# Antibody Fv design against bacterial MsrB

The target was the bacterial peptide methionine sulfoxide reductase MsrB.

Target sequence (residues named without a prefix): MADDKTLTDAEWRERLSPEQYHVLREAGTERAFTGKYDKHYDAGEYYCAGCGAKLFASDAKYNSGCGWPAFTKPAEGEAVTEHRDTSFGMVRTEVVCSNCDGHLGHVFPDGPPDAGGMRYCINSASLSFEPDDTSGDDAD

Starting Fv (heavy chain H: and light chain L:, each numbered sequentially): VH: QVQLVQSGAEVKKPGASVKVSCKASGYTFTSYLMNWVRQAPGQGLEWMGEILIKFDEIYYDEKFQGRVTMTRDTSISTAYMELSRLRSDDTAVYYCARDDDEEGPMMEYWGQGTTVTVSS VL: DIQMTQSPSFLSASVGDRVTITCRASQSVRDLLAWYQQKPEKAPKRLIYKASNLASGVPSRFSGSGSGTEFTLTISSLQPEDFATYYCQQGLYEQLTFGQGTKLEIK

All structures and binding outcomes here came from computation, and none was measured.

## 1. H:F55Q and H:P105D

H:Phe55 in CDR-H2 lay against the target's Ser64, Gly65, Cys66, Asp110 and Arg119, while H:Pro105 in CDR-H3 touched Arg31 and Thr34. Replacing them with glutamine and aspartate was predicted to impair binding severely, so the starting design remained the parent. The mutant could not be placed reliably on the target. Lost nonpolar packing may have been responsible, but neither substitution was tested alone.

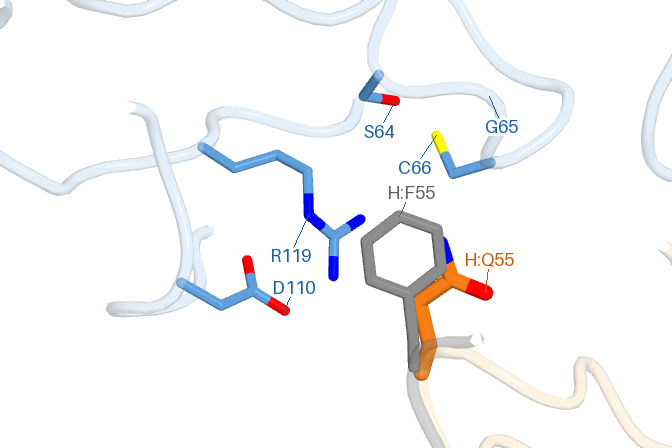
H:F55Q beside target Ser64, Gly65, Cys66, Asp110 and Arg119, with the old side chain gray, the new one orange and target residues blue. Throughout, dashed lines are the polar contacts of just the one model drawn; only those that persist from model to model count as bonds in the text.

## 2. H:P105Q and L:Y93L

H:Pro105, which rested on Arg31 and Thr34, became glutamine, and L:Tyr93 in CDR-L3, which touched Glu19 and His22, became leucine. The modelled interface improved, and this mutant became the parent.

L:Leu93 kept the His22 contact and neighbouring L:Glu94 gained one, whereas H:Gln105 found no consistent partner. H:Lys54 lost its hydrogen bond to the Ser64 backbone, and H:Phe55 left Asp110. The smaller leucine may have let CDR-L3 settle against His22, although either substitution could have supplied the gain.

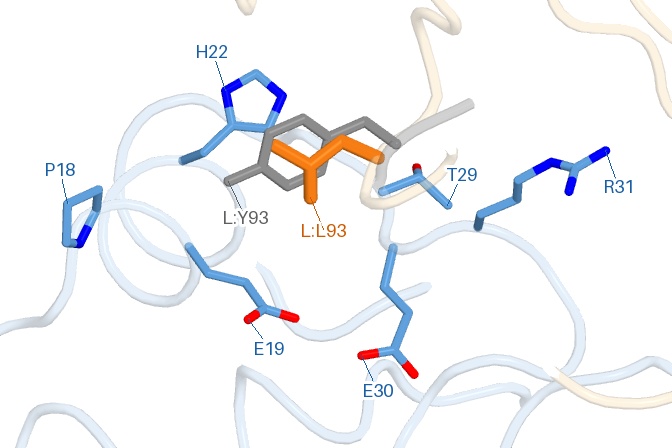
L:Y93L with target Glu19, His22 and nearby residues.

## 3. H:E50Q and L:G91E

H:Glu50 in CDR-H2 formed a salt bridge with Arg31, while L:Gly91 in CDR-L3 only grazed Arg31 and Thr34. With glutamine and glutamate in their respective places, the mutant was a far poorer predicted binder and was dropped.

L:Glu91 formed a salt bridge to Arg31, but H:Gln50 hardly reached it, and packing shifted around H:Phe55 and H:Glu57. A carboxylate on the light chain apparently could not stand in for the one at H:50.

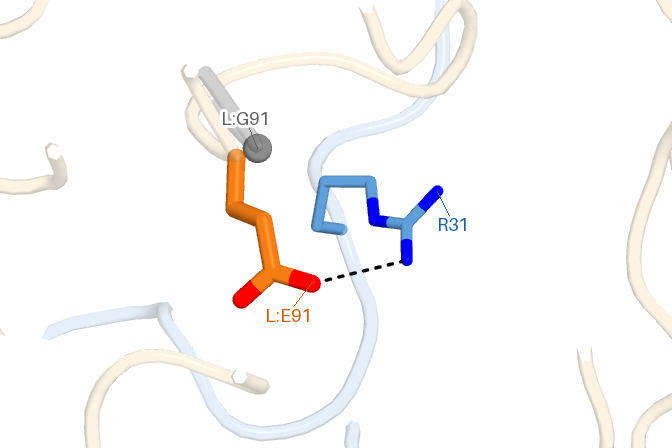
L:G91E with target Arg31.

## 4. L:Q27I and L:E94Y

L:Gln27 in CDR-L1, in marginal contact with Pro18 and Glu19, became isoleucine. L:Glu94 in CDR-L3, which packed against and hydrogen-bonded to His22 and Thr29, became tyrosine. The pair was predicted to boost binding and was carried forward.

L:Ile27 rested on Pro18. L:Tyr94 kept the backbone hydrogen bond with Thr29, lay along Thr29, Glu30 and Arg31, and hydrogen-bonded to the Ala32 backbone. Elsewhere, H:Tyr60 gained packing against Phe88, H:Asp99 against Arg31 and L:Leu93 against Glu30. Both new side chains offered more nonpolar surface, which probably suited the proline ring and the stretch around Glu30.

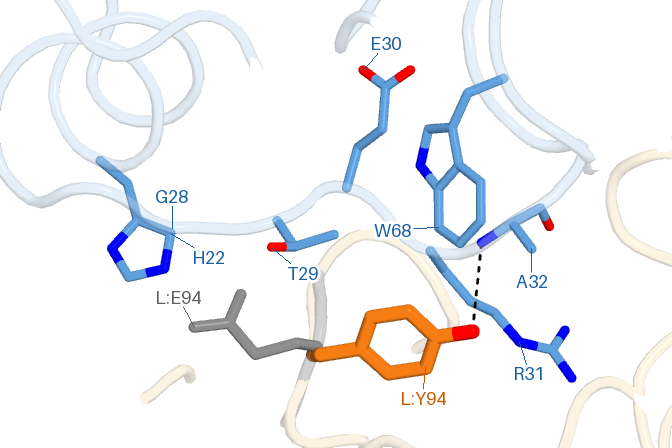
L:E94Y with target His22, Gly28 to Ala32, and Trp68.

## 5. H:F55M

Methionine replaced H:Phe55, which in this parent touched Gly65, Cys66 and Arg119. Predicted binding was essentially unchanged, and phenylalanine stayed. H:Met55 reached Cys66 and Arg119 but not Gly65, and losses elsewhere included the salt bridge from H:Glu57 to Arg92. A flexible hydrophobic side chain seemed to serve about as well as the ring.

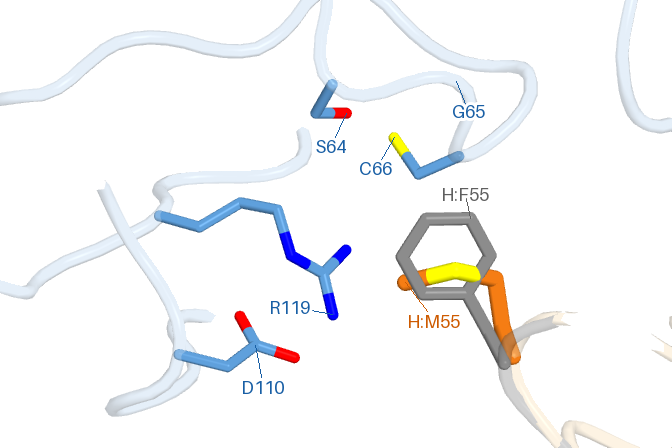
H:F55M with target Ser64, Gly65, Cys66, Asp110 and Arg119.

## 6. H:L33F and L:L32N

H:Leu33 in CDR-H1 touched target Phe33, and L:Leu32 in CDR-L1 touched Thr34. Changing them to phenylalanine and asparagine left the modelled interface about as good as before, and the parent was retained.

H:Phe33 covered target Ala32 and Phe33, L:Asn32 still met Thr34, and H:Glu103 gained a salt bridge to Lys39. Losses, including the hydrogen bond from L:Tyr94 to Ala32, may have offset these gains.

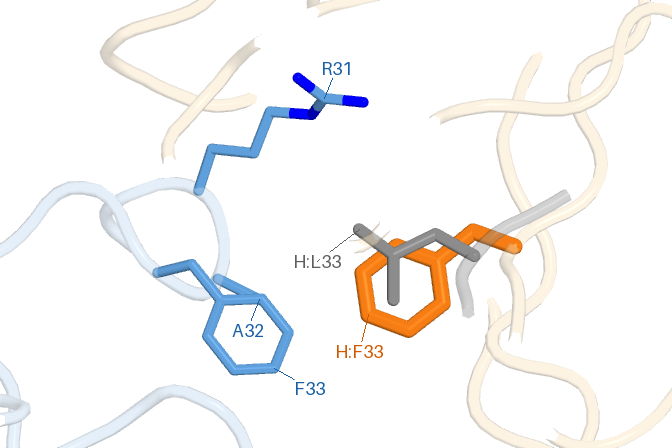
H:L33F with target Arg31, Ala32 and Phe33.

## 7. L:L93N

L:Leu93, which sat against His22 and Glu30, was changed to asparagine. The modelled interface deteriorated sharply, so leucine was kept. L:Asn93 held only the His22 contact, and H:Asp99 stopped packing against Arg31. These modest changes did not fully explain so large a drop, though partly burying a polar amide in place of leucine may have been costly.

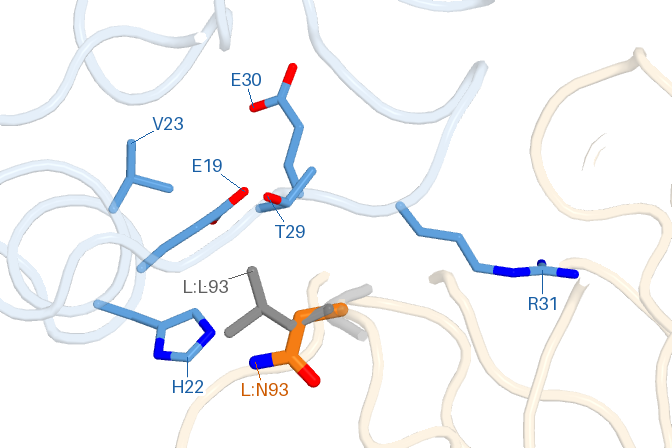
L:L93N with target His22, Glu30 and their neighbours.

## 8. H:Y59V

H:Tyr59 in CDR-H2 lay against Thr29 and Trp68 and hydrogen-bonded to Arg92. Valine here was predicted to diminish binding and was not adopted. It made no lasting target contact, and H:Asp99 again lost its packing against Arg31. Valine was probably too short to span the gap, and it had no hydroxyl to offer Arg92.

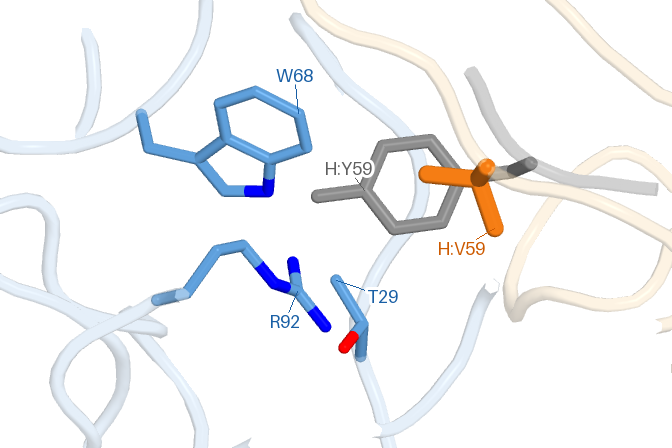
H:Y59V with target Thr29, Trp68 and Arg92.

## 9. H:E50Q and L:L92R

Glutamine replaced H:Glu50, the salt-bridge partner of Arg31. Arginine replaced L:Leu92 in CDR-L3, which touched Glu19 and shared a backbone hydrogen bond with Arg31. The result was a much poorer predicted binder, and the parent stood.

No dependable binding arrangement emerged. Removing a negative charge and adding a positive one near Arg31 plausibly disfavoured that residue, but the effect of L:Arg92 was not isolated.

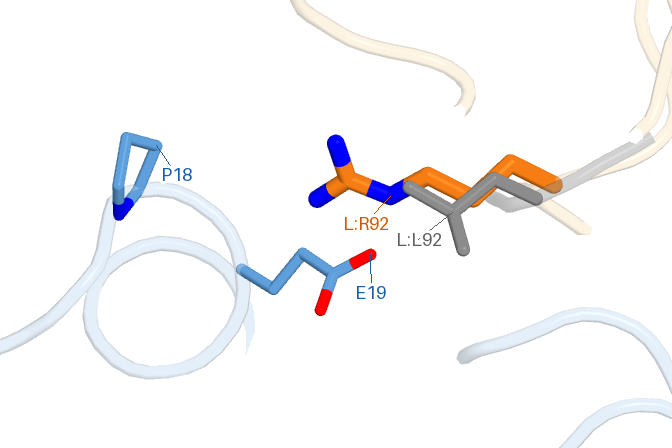
L:L92R with target Pro18 and Glu19.

## 10. L:G91E

L:Gly91, which only brushed Arg31 and Thr34, became glutamate, this time with H:Glu50 intact. The substitution was predicted to improve binding and entered the parent.

L:Glu91 formed a salt bridge with Arg31, while H:Asp99 lost its own bridge and packing there and H:Asp101 left target Phe33. Arg31 seemed better served by the two glutamates. This also pointed to H:E50Q as the damaging change in mutant 3, although the parents differed.

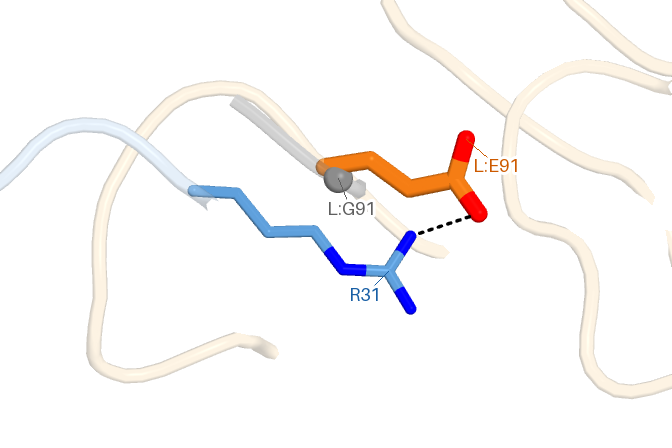
L:G91E beside target Arg31.

## 11. H:E50Q and L:R30H

Two salt-bridging residues were changed: H:Glu50, paired with Arg31, to glutamine, and L:Arg30 in CDR-L1, paired with Glu19, to histidine. Together they were predicted to diminish binding greatly, and neither was kept. The complex was too uncertain for contacts to be assigned. Glutamine is neutral and histidine mostly so, which probably cost both charge pairs.

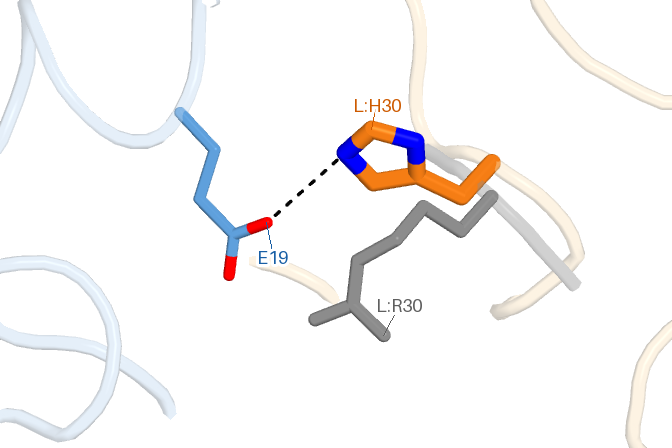
L:R30H with target Glu19.

## 12. H:E50Y and L:L92F

Tyrosine took the place of H:Glu50, which bridged to Arg31, and phenylalanine that of L:Leu92, which met Glu19 and the Arg31 backbone. This mutant was a far poorer predicted binder and was set aside. Its position on the target was unresolved. Added bulk may have contributed, but loss of the H:50 carboxylate was the feature shared with mutants 3, 9 and 11.

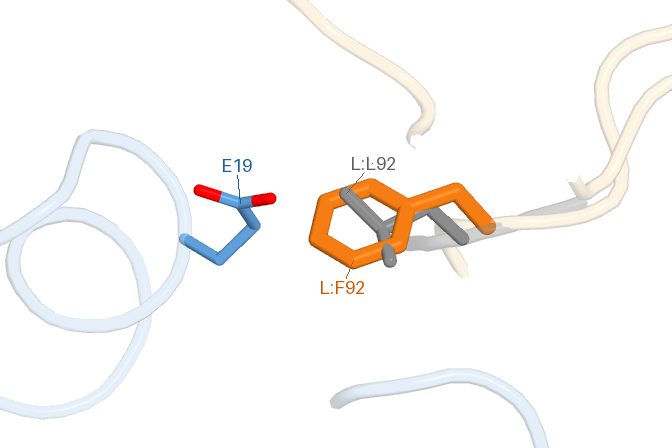
L:L92F with target Glu19.

## 13. L:Y94N

L:Tyr94, which covered Thr29, Glu30 and Arg31 and hydrogen-bonded to the Thr29 and Ala32 backbones, became asparagine. The modelled interface deteriorated greatly, and tyrosine stayed.

L:Asn94 retained only the backbone bond with Thr29. Heavy-chain contacts also shifted, with H:Glu57 trading its salt bridge to Arg92 for one to Arg119. Asparagine presumably lacked the ring's broad surface and the length to reach Ala32.

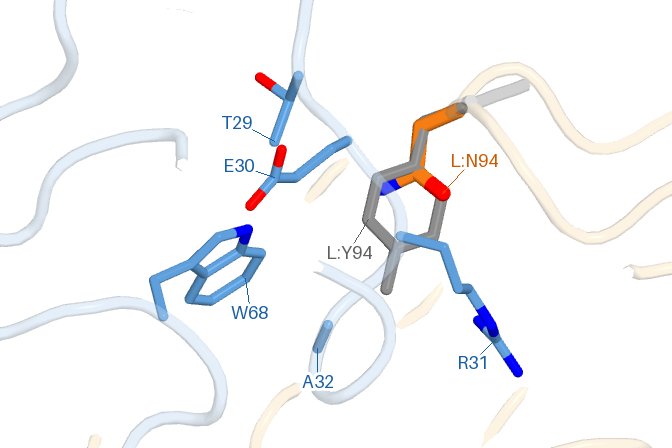
L:Y94N with target Thr29 to Ala32, and Trp68.

## 14. L:Y94E

The same tyrosine, contacting Thr29 through Ala32, was returned to the original glutamate. The reversion was predicted to impair binding severely and was discarded.

L:Glu94 bonded to His22 and Thr29 and touched Gly28, but lacked the contacts with Glu30, Arg31 and Ala32. L:Leu93 also lost Glu30. Hydrogen bonds apparently could not replace the ring's packing. This supported a role for tyrosine in mutant 4, though the acid added since at L:91 may have made glutamate less welcome.

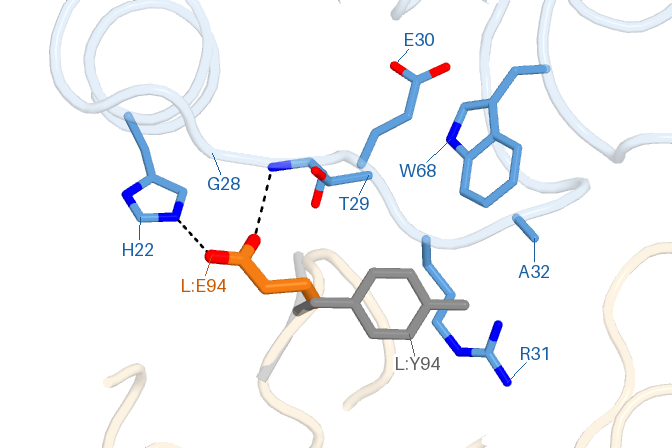
L:Y94E with target His22, Gly28 to Ala32, and Trp68.

## 15. L:L92M

Methionine replaced L:Leu92, which lay against Glu19 and bonded to the Arg31 backbone. Predicted binding held about level, so the parent kept leucine. L:Met92 reproduced both contacts, probably because it is similar in size and hydrophobicity and the hydrogen bond used only backbone atoms.

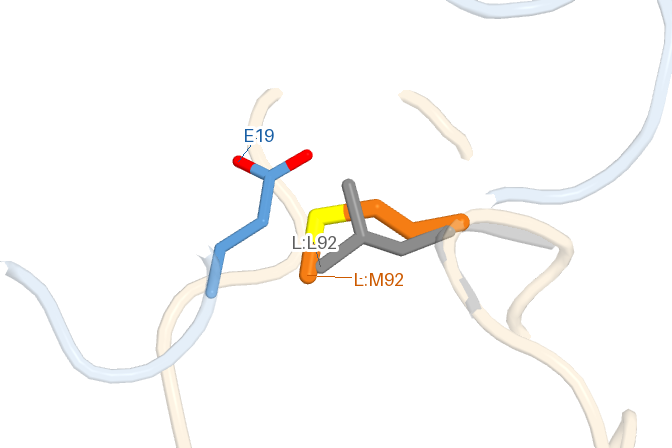
L:L92M with target Glu19.

## 16. H:G104D and L:L92Y

H:Gly104 in CDR-H3, scarcely in contact with Arg31, became aspartate, and L:Leu92, against Glu19 and the Arg31 backbone, became tyrosine. The modelled interface deteriorated, and the parent was retained.

H:Asp104 had no stable partner. L:Tyr92 kept leucine's contacts and added packing and a hydrogen bond to Glu30. H:Asp99 regained Arg31, but L:Arg30 lost its salt bridge with Glu19. That loss, or the loss of glycine's flexibility, may have outweighed the added contacts.

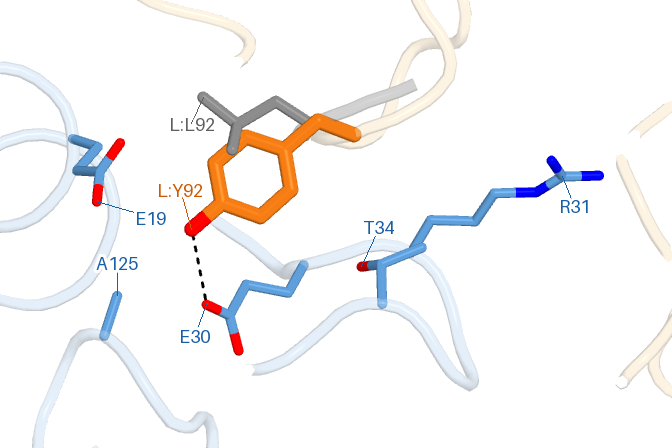
L:L92Y with target Glu19, Glu30, Arg31, Thr34 and Ala125.

## Final design and the target's preferences

Mutant 10 was the best design overall and a far better predicted binder than the start. It carried H:P105Q, L:Q27I, L:G91E, L:Y93L and L:E94Y, and its interface was modelled with confidence.

Final sequence: VH: QVQLVQSGAEVKKPGASVKVSCKASGYTFTSYLMNWVRQAPGQGLEWMGEILIKFDEIYYDEKFQGRVTMTRDTSISTAYMELSRLRSDDTAVYYCARDDDEEGQMMEYWGQGTTVTVSS VL: DIQMTQSPSFLSASVGDRVTITCRASISVRDLLAWYQQKPEKAPKRLIYKASNLASGVPSRFSGSGSGTEFTLTISSLQPEDFATYYCQQELLYQLTFGQGTKLEIK

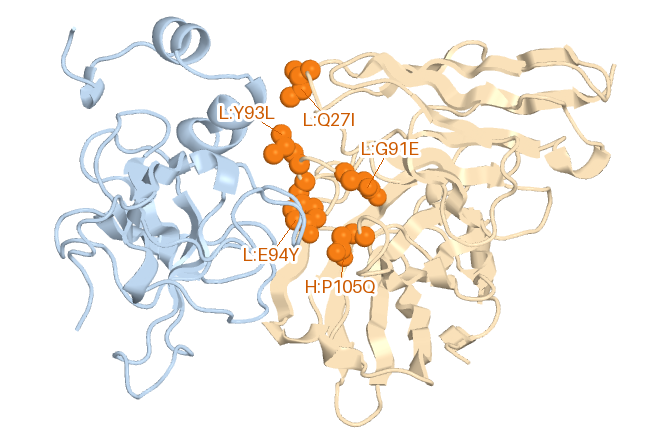
The final complex, with the target pale blue, the binder pale orange and side chains that differ from the start as orange spheres.

The predictions favoured a binder built around target Arg31, with glutamates at H:50 and L:91 pairing with its charge and the L:92 backbone bonding to its main chain. They also favoured tyrosine at L:94 along Thr29 to Ala32, leucine at L:93 against His22 and Glu30, and tyrosine at H:59 reaching Thr29, Trp68 and Arg92. Methionine served about as well as phenylalanine at H:55 or leucine at L:92. L:Ile27 on Pro18 and the salt bridges from L:Arg30 to Glu19 and H:Glu57 to Arg92 extended the interface, though none was tested alone.

The changes to avoid were small or polar replacements like those tried at H:59, L:93 and L:94, and removal of the H:50 carboxylate, which was only tried in pairs but always accompanied a large predicted loss of binding.